# Reading a nanobody–toxin interface, swap by swap

The target is a RelE/ParE family toxin from a type II toxin-antitoxin system of Oscillospiraceae.

Target sequence: MVYSVVVTDAAACDLDSILNYLVEQLHTPKAAVDLMTEYNEILDNLERYPYMFEESRISVRRKATYHKFLLGKYVGLYQVDETEKCVTIARIFHGSQNYQKYL

Starting nanobody, numbered sequentially along the chain: DVQLVESGGGLVQPGGSLRLSCAASGFTISDFVLSWFRQAPGKEREFIGAILYYGSFAYYADSEKGRFTISRDNSKNTLYLQMNSLRPEDTAVYYCAAGTRLDARRPEKVDYWGQGTLVTVSS

Predicted complex (target, then binder):
């Protein structure tokens, strides 16, 4: 059973900003490549195991189910639509941020 | 309804340059990582490079570093490939692709393919 995995405009913007920061501000293109590799592995896992990552505590406050994954020092949030067999990556942000504000 | 259409291919002399375009219709490219692939006669389709959703990060196959530049213009729904210092071994059909993966290197992960444009590098 394979789920489709899609990325929202917001999550796409988050990813572009993170990778640009690593390359242009920190001058660590190796870190950017490593993050890309880890992200792609997470998406591969989500296609087959959409529930392998824990539910986020934000789910209680938002009355919607979110799961989270770790990506280096960043946190990704996603939802699963069982009817459409679709995983949607909602946001990716720094782990020290209050990510409730970004949803 | 959904289409990716490549253009700009043709005959060019070794050492020359070409700029390929890939126009999308029926969907918005800002939702996708965009990539270029090529397929030479008798070979498997190979990855050239990809560019992120808003163009702030692009990455390339090691063999193509320094000669090729990928760019995108989301306002024109168009992807570009600038190829410089072309060699006879660059002769291939060039395909644009759209997918959700950051590296888009796996043909099986591509959501939409273009029909291809032929580039011939010959004296």
């Amino acid at each position: 059973m394979v789920y489709s995995v899609v990325v929202t405009d917001a999550a796409a913007c988050d990813l572009d900003s993170i990778l640009n920061y690593l390359v242009e501000q920190l001058h660590t293109p190796k870190a950017a490549v490593d993050l890309m590799t880890e992200y792609n592995e997470i998406l591969d896992n989500l296609e087959r195991y959409p529930y392998m990552f824990e539910e986020s505590r934000i789910s209680v406050r938002r009355k919607a189910t979110y799961h989270k994954f770790l990506l280096g020092k960043y946190v990704g949030l996603y939802q699963v639509d069982e009817t459409e067999k679709c995983v949607t990556i909602a946001r990716i942000f720094h782990g020290s941020q209050n990510y409730q504000k970004y949803l | 309804d959904v289409q990716l259409v490549e253009s700009g291919g043709g005959l060019v002399q070794p050492g020359g340059s070409l700029r390929l375009s890939c126009a999308a219709s029926g969907f918005t490219i800002s939702d996708f990582v965009l990539s270029w692939f090529r397929q030479a006669p008798g070979k498997e389709r190979e990855f050239i490079g990809a560019i992120l959703y808003y163009g702030s990060f692009a990455y390339y196959a090691d063999s193509e570093k320094g000669r090729f530049t990928i760019s995108r213009d989301n306002s024109k729904n168009t992807l570009y490939l600038q190829m410089n210092s072309l060699r006879p071994e660059d002769t291939a059909v060039y395909y644009c692709a759209a997918g959700t993966r950051l590296d888009a290197r796996r043909p099986e992960k591509v959501d939409y393919w273009g029909q291809g444009t032929l580039v011939t590098v010959s004296s």

All structures and binding outcomes here are computed predictions rather than measurements.

## The CDR2 and CDR3 loops

What does p.Leu102Trp, a larger hydrophobic side chain in the binder's CDR3, do?

Result: Predicted affinity is essentially unchanged. Neither version is placed reliably on the target, so the starting design remains the parent sequence, the best so far and the basis for the next swap.

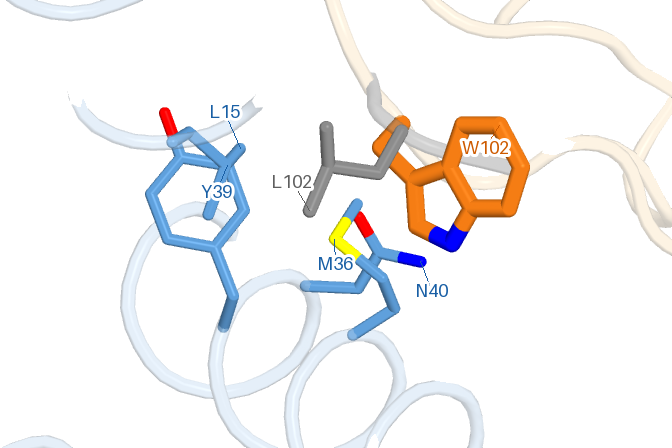
Binder swap p.Leu102Trp, with the old side chain gray, the new one orange, and target Leu15, Met36, Tyr39 and Asn40 blue. These views use one predicted model apiece and draw its polar contacts as dashes; some don't hold up in repeat predictions, and the text doesn't count them.

How does p.Tyr53Pro/p.Asp103Phe fare, constraining CDR2 and trading a CDR3 acid for an aromatic ring?

Result: The modelled interface deteriorates. The docking is uncertain, and the effects of the two swaps cannot be separated.

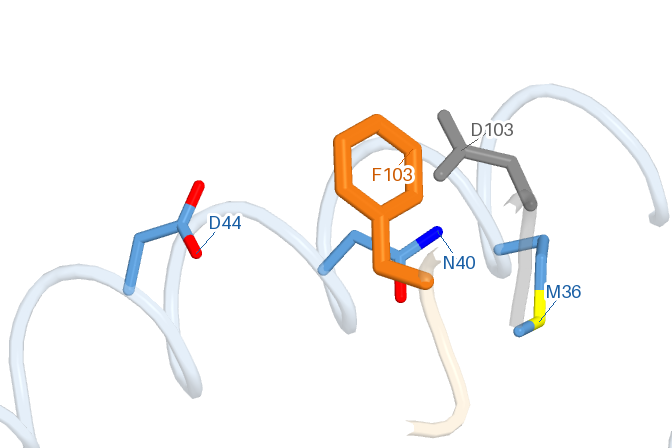
The p.Asp103Phe swap with target Met36, Asn40 and Asp44.

What if p.Tyr53Asp alone puts a short, charged side chain in CDR2?

Result: Predicted affinity falls. Losing the ring's broad surface may matter, though there are no dependable contacts to confirm it.

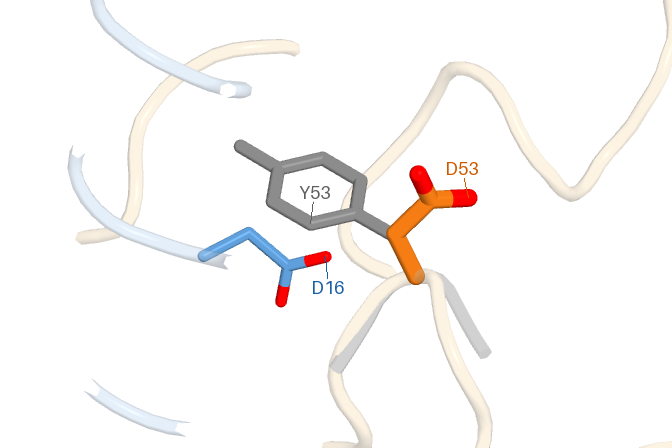
The p.Tyr53Asp swap with target Asp16, the old binder laid onto the new pose.

And p.Tyr53Pro/p.Asp103Leu, which pairs the proline with an aliphatic residue in CDR3?

Result: This pair is predicted to be harmful. Proline is common to both double swaps, which makes it a suspect, but the binding geometry is unresolved.

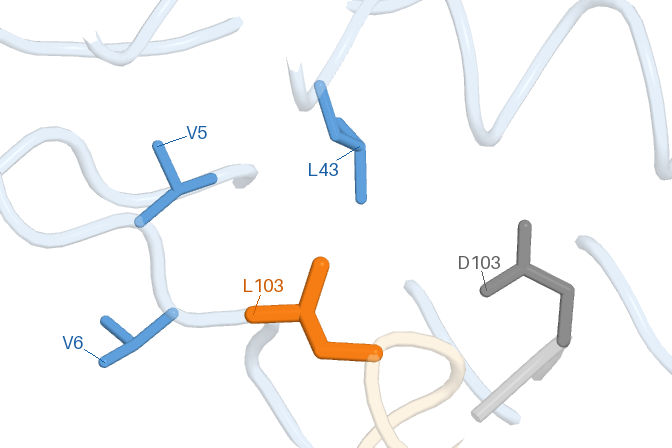
The p.Asp103Leu swap with target Val5, Val6 and Leu43, the old binder superimposed on the new pose.

What follows from p.Tyr53Val, a small, branched hydrophobe in place of the ring?

Result: The modelled interaction gets weaker. Placement is still doubtful, but hydrophobic character alone seems insufficient at this position.

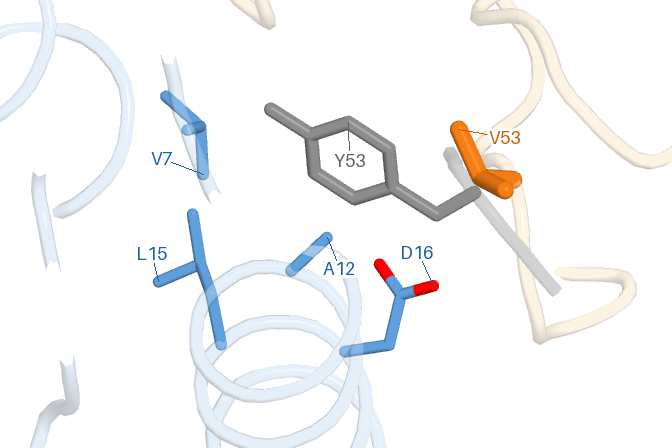
The p.Tyr53Val swap with target Val7, Ala12, Leu15 and Asp16.

How about p.Tyr53Leu/p.Arg101Phe, with leucine in CDR2 and a ring replacing a positive charge in CDR3?

Result: Predicted affinity drops. Either swap could be responsible, and no trustworthy complex is available to tell them apart.

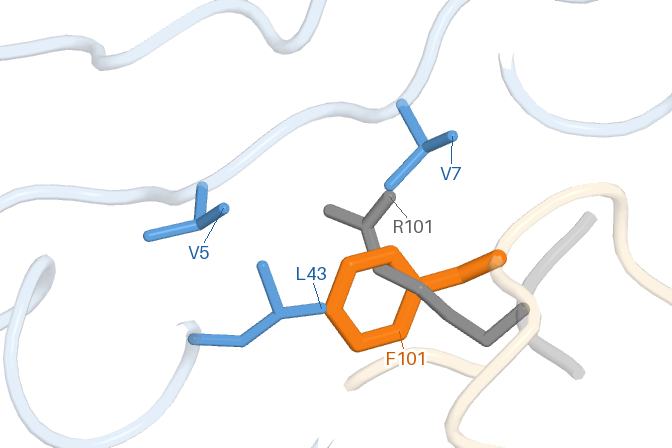
The p.Arg101Phe swap with target Val5, Val7 and Leu43, the old binder overlaid on the new pose.

What happens when p.Tyr53Asn/p.Tyr54His gives neighboring CDR2 positions smaller, polar side chains?

Result: The modelled interface worsens, again without a settled orientation. Every candidate lacking binder Tyr53 has lost ground, suggesting that this tyrosine is hard to replace.

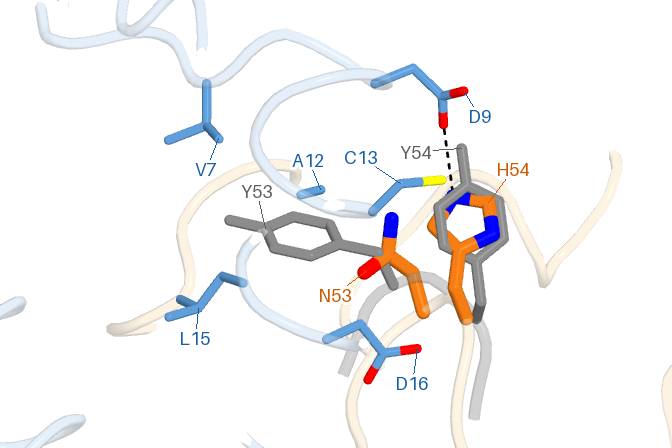
The p.Tyr53Asn/p.Tyr54His swaps with target Val7, Asp9, Ala12, Cys13, Leu15 and Asp16.

What is the effect of removing a CDR3 charge through p.Arg101Leu alone?

Result: The swap is predicted to be harmful. Arginine's charge or reach may be useful, although no target partner can be assigned in either version.

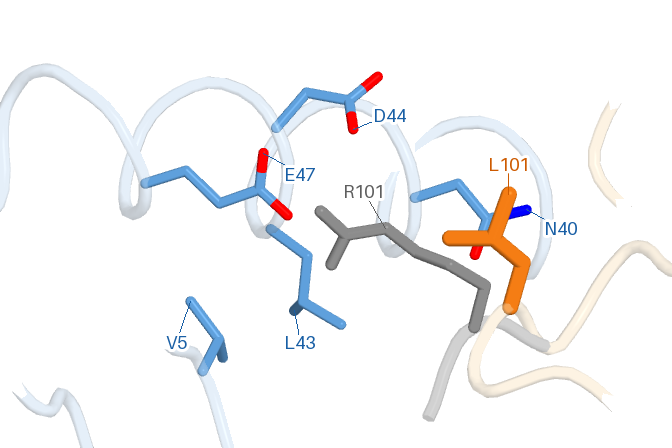
The p.Arg101Leu swap with target Val5, Asn40, Leu43, Asp44 and Glu47.

Where does p.Tyr54Pro in CDR2 take the design?

Result: The modelled interaction weakens, and the starting design is still the parent sequence. Proline removes both the aromatic ring and the backbone NH, but the uncertain docking cannot show whether either loss is the cause.

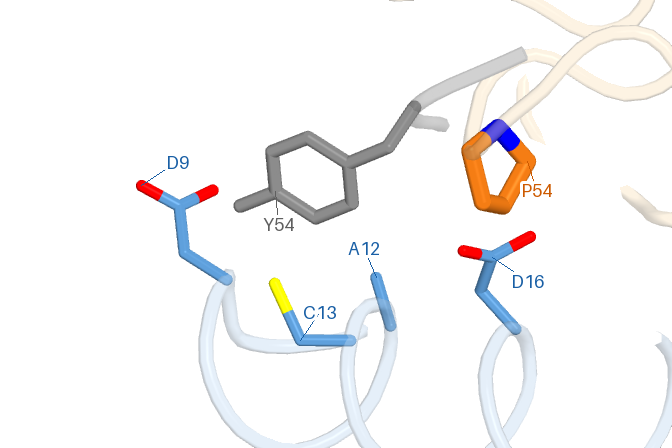
The p.Tyr54Pro swap with target Asp9, Ala12, Cys13 and Asp16.

## The CDR1 and CDR3 loops

What does p.Ser30Arg, a long, positive side chain in CDR1, change?

Result: Predicted affinity rises, and this candidate becomes the parent sequence. The nanobody now takes a well-defined position, with its Arg30 lying against target Asp9 and forming a salt bridge to it. Arginine plausibly supplies an anchor that short, neutral serine cannot.

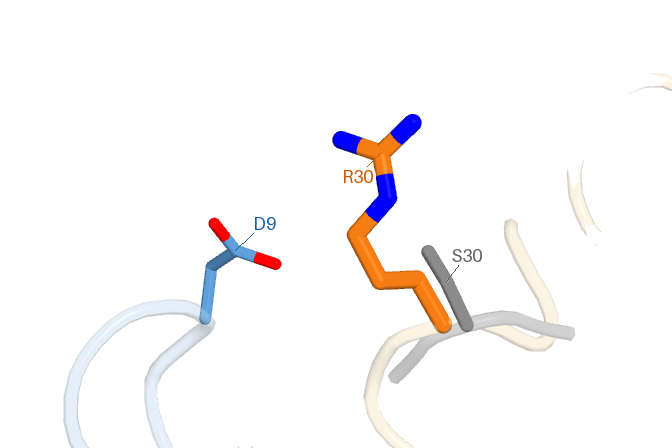
The p.Ser30Arg swap with target Asp9.

With Arg30 carried forward, how does p.Leu102Val/p.Lys109Asp fare, shortening one CDR3 side chain and reversing the charge of another?

Result: The modelled interface deteriorates, and the placement becomes unreliable. In the parent sequence, binder Leu102 nestles against target Leu15, Leu19, Met36 and Tyr39, with a backbone hydrogen bond to Asn40. Binder Lys109 forms salt bridges with target Asp44 and Glu47. Valine may underfill the hydrophobic patch, and aspartate may be repelled by the acids, but neither effect is isolated.

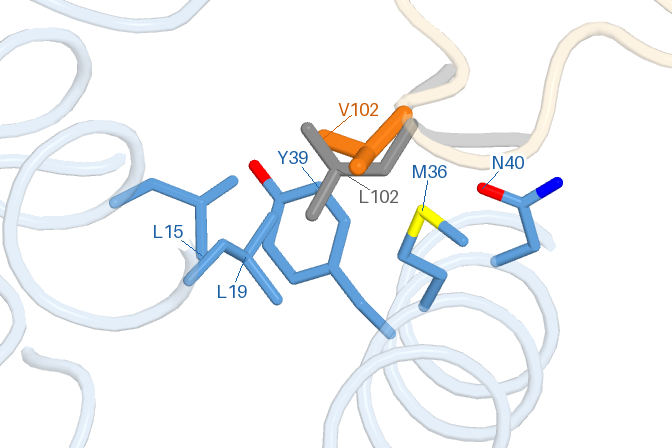
The p.Leu102Val swap with target Leu15, Leu19, Met36, Tyr39 and Asn40.

What about p.Phe32Tyr/p.Asp103Leu, adding a hydroxyl in CDR1 and removing a charge in CDR3?

Result: Predicted affinity falls sharply, and the defined pose is lost. Beforehand, binder Phe32 has no persistent target contact, and binder Asp103 only grazes target Met36 and Asn40. These contacts do not explain so large a loss.

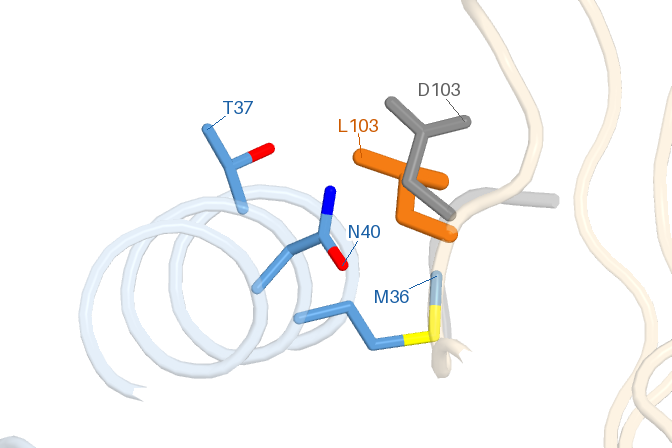
The p.Asp103Leu swap with target Met36, Thr37 and Asn40.

## CDR2 and position 106 of CDR3

What comes of p.Ser56Tyr/p.Arg106Phe, which puts an aromatic ring into each of CDR2 and CDR3?

Result: The modelled interaction gets much stronger, and both swaps enter the parent sequence. Binder Tyr56 keeps the backbone hydrogen bond to target Asp16 and rests against that residue, giving up serine's side-chain bond to it and the contact with target Asn20. Binder Arg106's salt bridge to target Asp44 disappears, and Phe106 finds no lasting partner.

Elsewhere, binder Arg30 gains a hydrogen bond to the backbone of target Val7, binder Tyr53 meets that same valine, and binder Phe57 gains a backbone hydrogen bond to target Asp16. Binder Asp31 no longer sits near the like charge of target Asp9. Binder Tyr54 loses its packing against target Asp16, and binder Arg101 its hydrogen bond to the backbone of target Asn40. The benefit may come from this wider resettling, though this candidate alone cannot credit either swap.

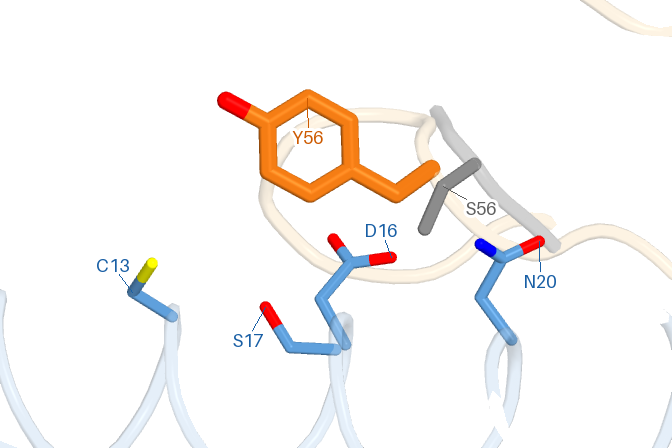
The p.Ser56Tyr swap with target Cys13, Asp16, Ser17 and Asn20.

What if p.Tyr54Gly removes a CDR2 side chain altogether?

Result: The modelled interface deteriorates severely. Binder Tyr54 covers target Ala12 and Cys13, hydrogen-bonds to Asp9 and makes a backbone hydrogen bond to Asp16, whereas glycine merely brushes Asp16. The bonds from binder Arg30 to target Val7 and from binder Phe57 to target Asp16 also go, and binder Asp31 again approaches target Asp9. The ring probably helps seat the loop on the target helix, a job for which flexible glycine is poorly suited.

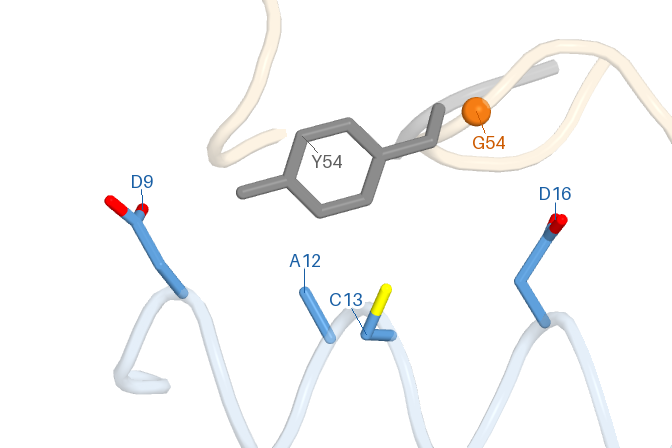
The p.Tyr54Gly swap with target Asp9, Ala12, Cys13 and Asp16.

How does p.Tyr56Ser fare, returning serine to CDR2 while Phe106 stays?

Result: Predicted affinity rises, making this the parent sequence. Binder Ser56 hydrogen-bonds to target Asp16 through both side chain and backbone, and a small hydroxyl seems to suit that carboxylate better than a ring does. Binder Tyr54 regains its packing against target Asp16, while binder Phe57 loses its backbone bond there.

This candidate differs from the p.Ser30Arg design only by p.Arg106Phe, which isolates that swap as the source of the large predicted gain. Its effect is presumably indirect, since contacts made by Phe106 do not account for it.

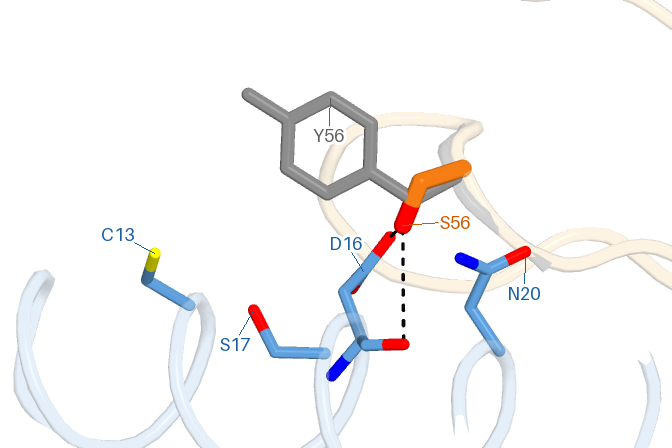
The p.Tyr56Ser swap with target Cys13, Asp16, Ser17 and Asn20.

What does p.Tyr53Pro in CDR2 do as a single swap on this background?

Result: It is predicted to be very harmful, and the nanobody no longer docks convincingly. In the parent sequence, binder Tyr53 lies against target Val7 and Ala12 and makes a backbone hydrogen bond to Asp16. Proline lacks both the aromatic surface and the backbone NH, so it probably disrupts both roles.

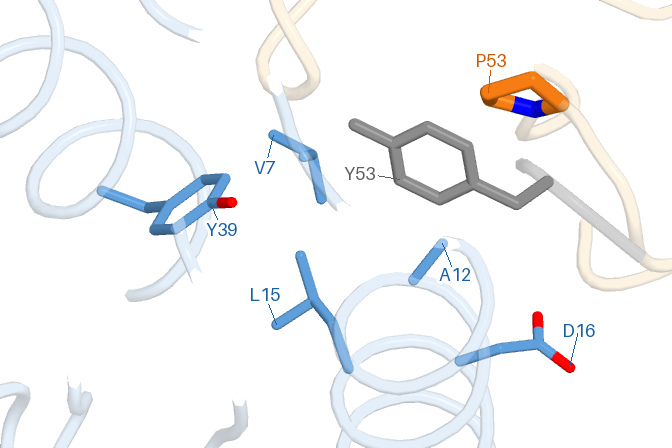
The p.Tyr53Pro swap with target Val7, Ala12, Leu15, Asp16 and Tyr39.

## The whole interface

The best design is p.Ser30Arg/p.Arg106Phe. Its interface is modelled with confidence, and its predicted affinity is far above that of the starting nanobody.

Final sequence: DVQLVESGGGLVQPGGSLRLSCAASGFTIRDFVLSWFRQAPGKEREFIGAILYYGSFAYYADSEKGRFTISRDNSKNTLYLQMNSLRPEDTAVYYCAAGTRLDARFPEKVDYWGQGTLVTVSS

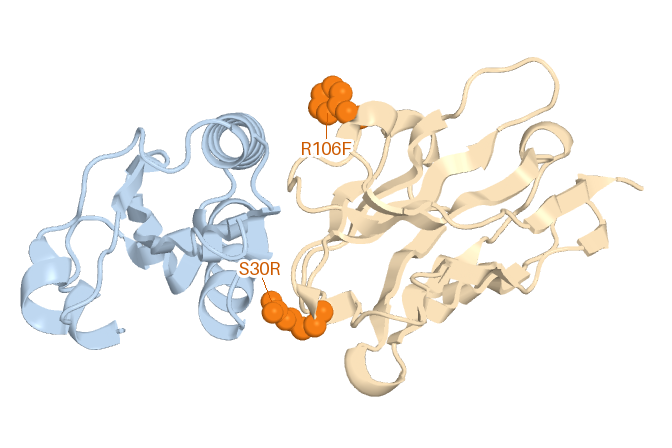
The final complex, with the target pale blue, the binder pale orange and the side chains changed by p.Ser30Arg/p.Arg106Phe as orange spheres.

The predictions favor long, positive side chains facing the target's acidic patches. Binder Arg30 pairs with target Asp9 and hydrogen-bonds to the backbone of Val7 and Thr8. Binder Arg101 pairs with target Asp44 and Glu47, and binder Lys109 with Asp44. Target Asp16 is instead held by backbone hydrogen bonds from binder residues 53 to 56 and by the Ser56 hydroxyl.

They also favor aromatic rings at binder positions 53 and 54, covering target Val7, Ala12 and Cys13. Binder Leu52, Phe57, Tyr59 and Leu102 together supply hydrophobic surface for target Leu15, Leu19, Val23, Met36 and Tyr39. At binder position 106, phenylalanine is preferred to arginine, even at the cost of a salt bridge.

The predictions argue against shrinking binder Tyr53 or Tyr54, putting proline at either position, or neutralizing Arg101. Hydrophobic replacements for binder Asp103, a shorter residue at 102 and an acid at 109 also look unfavorable, though each appears only alongside another swap.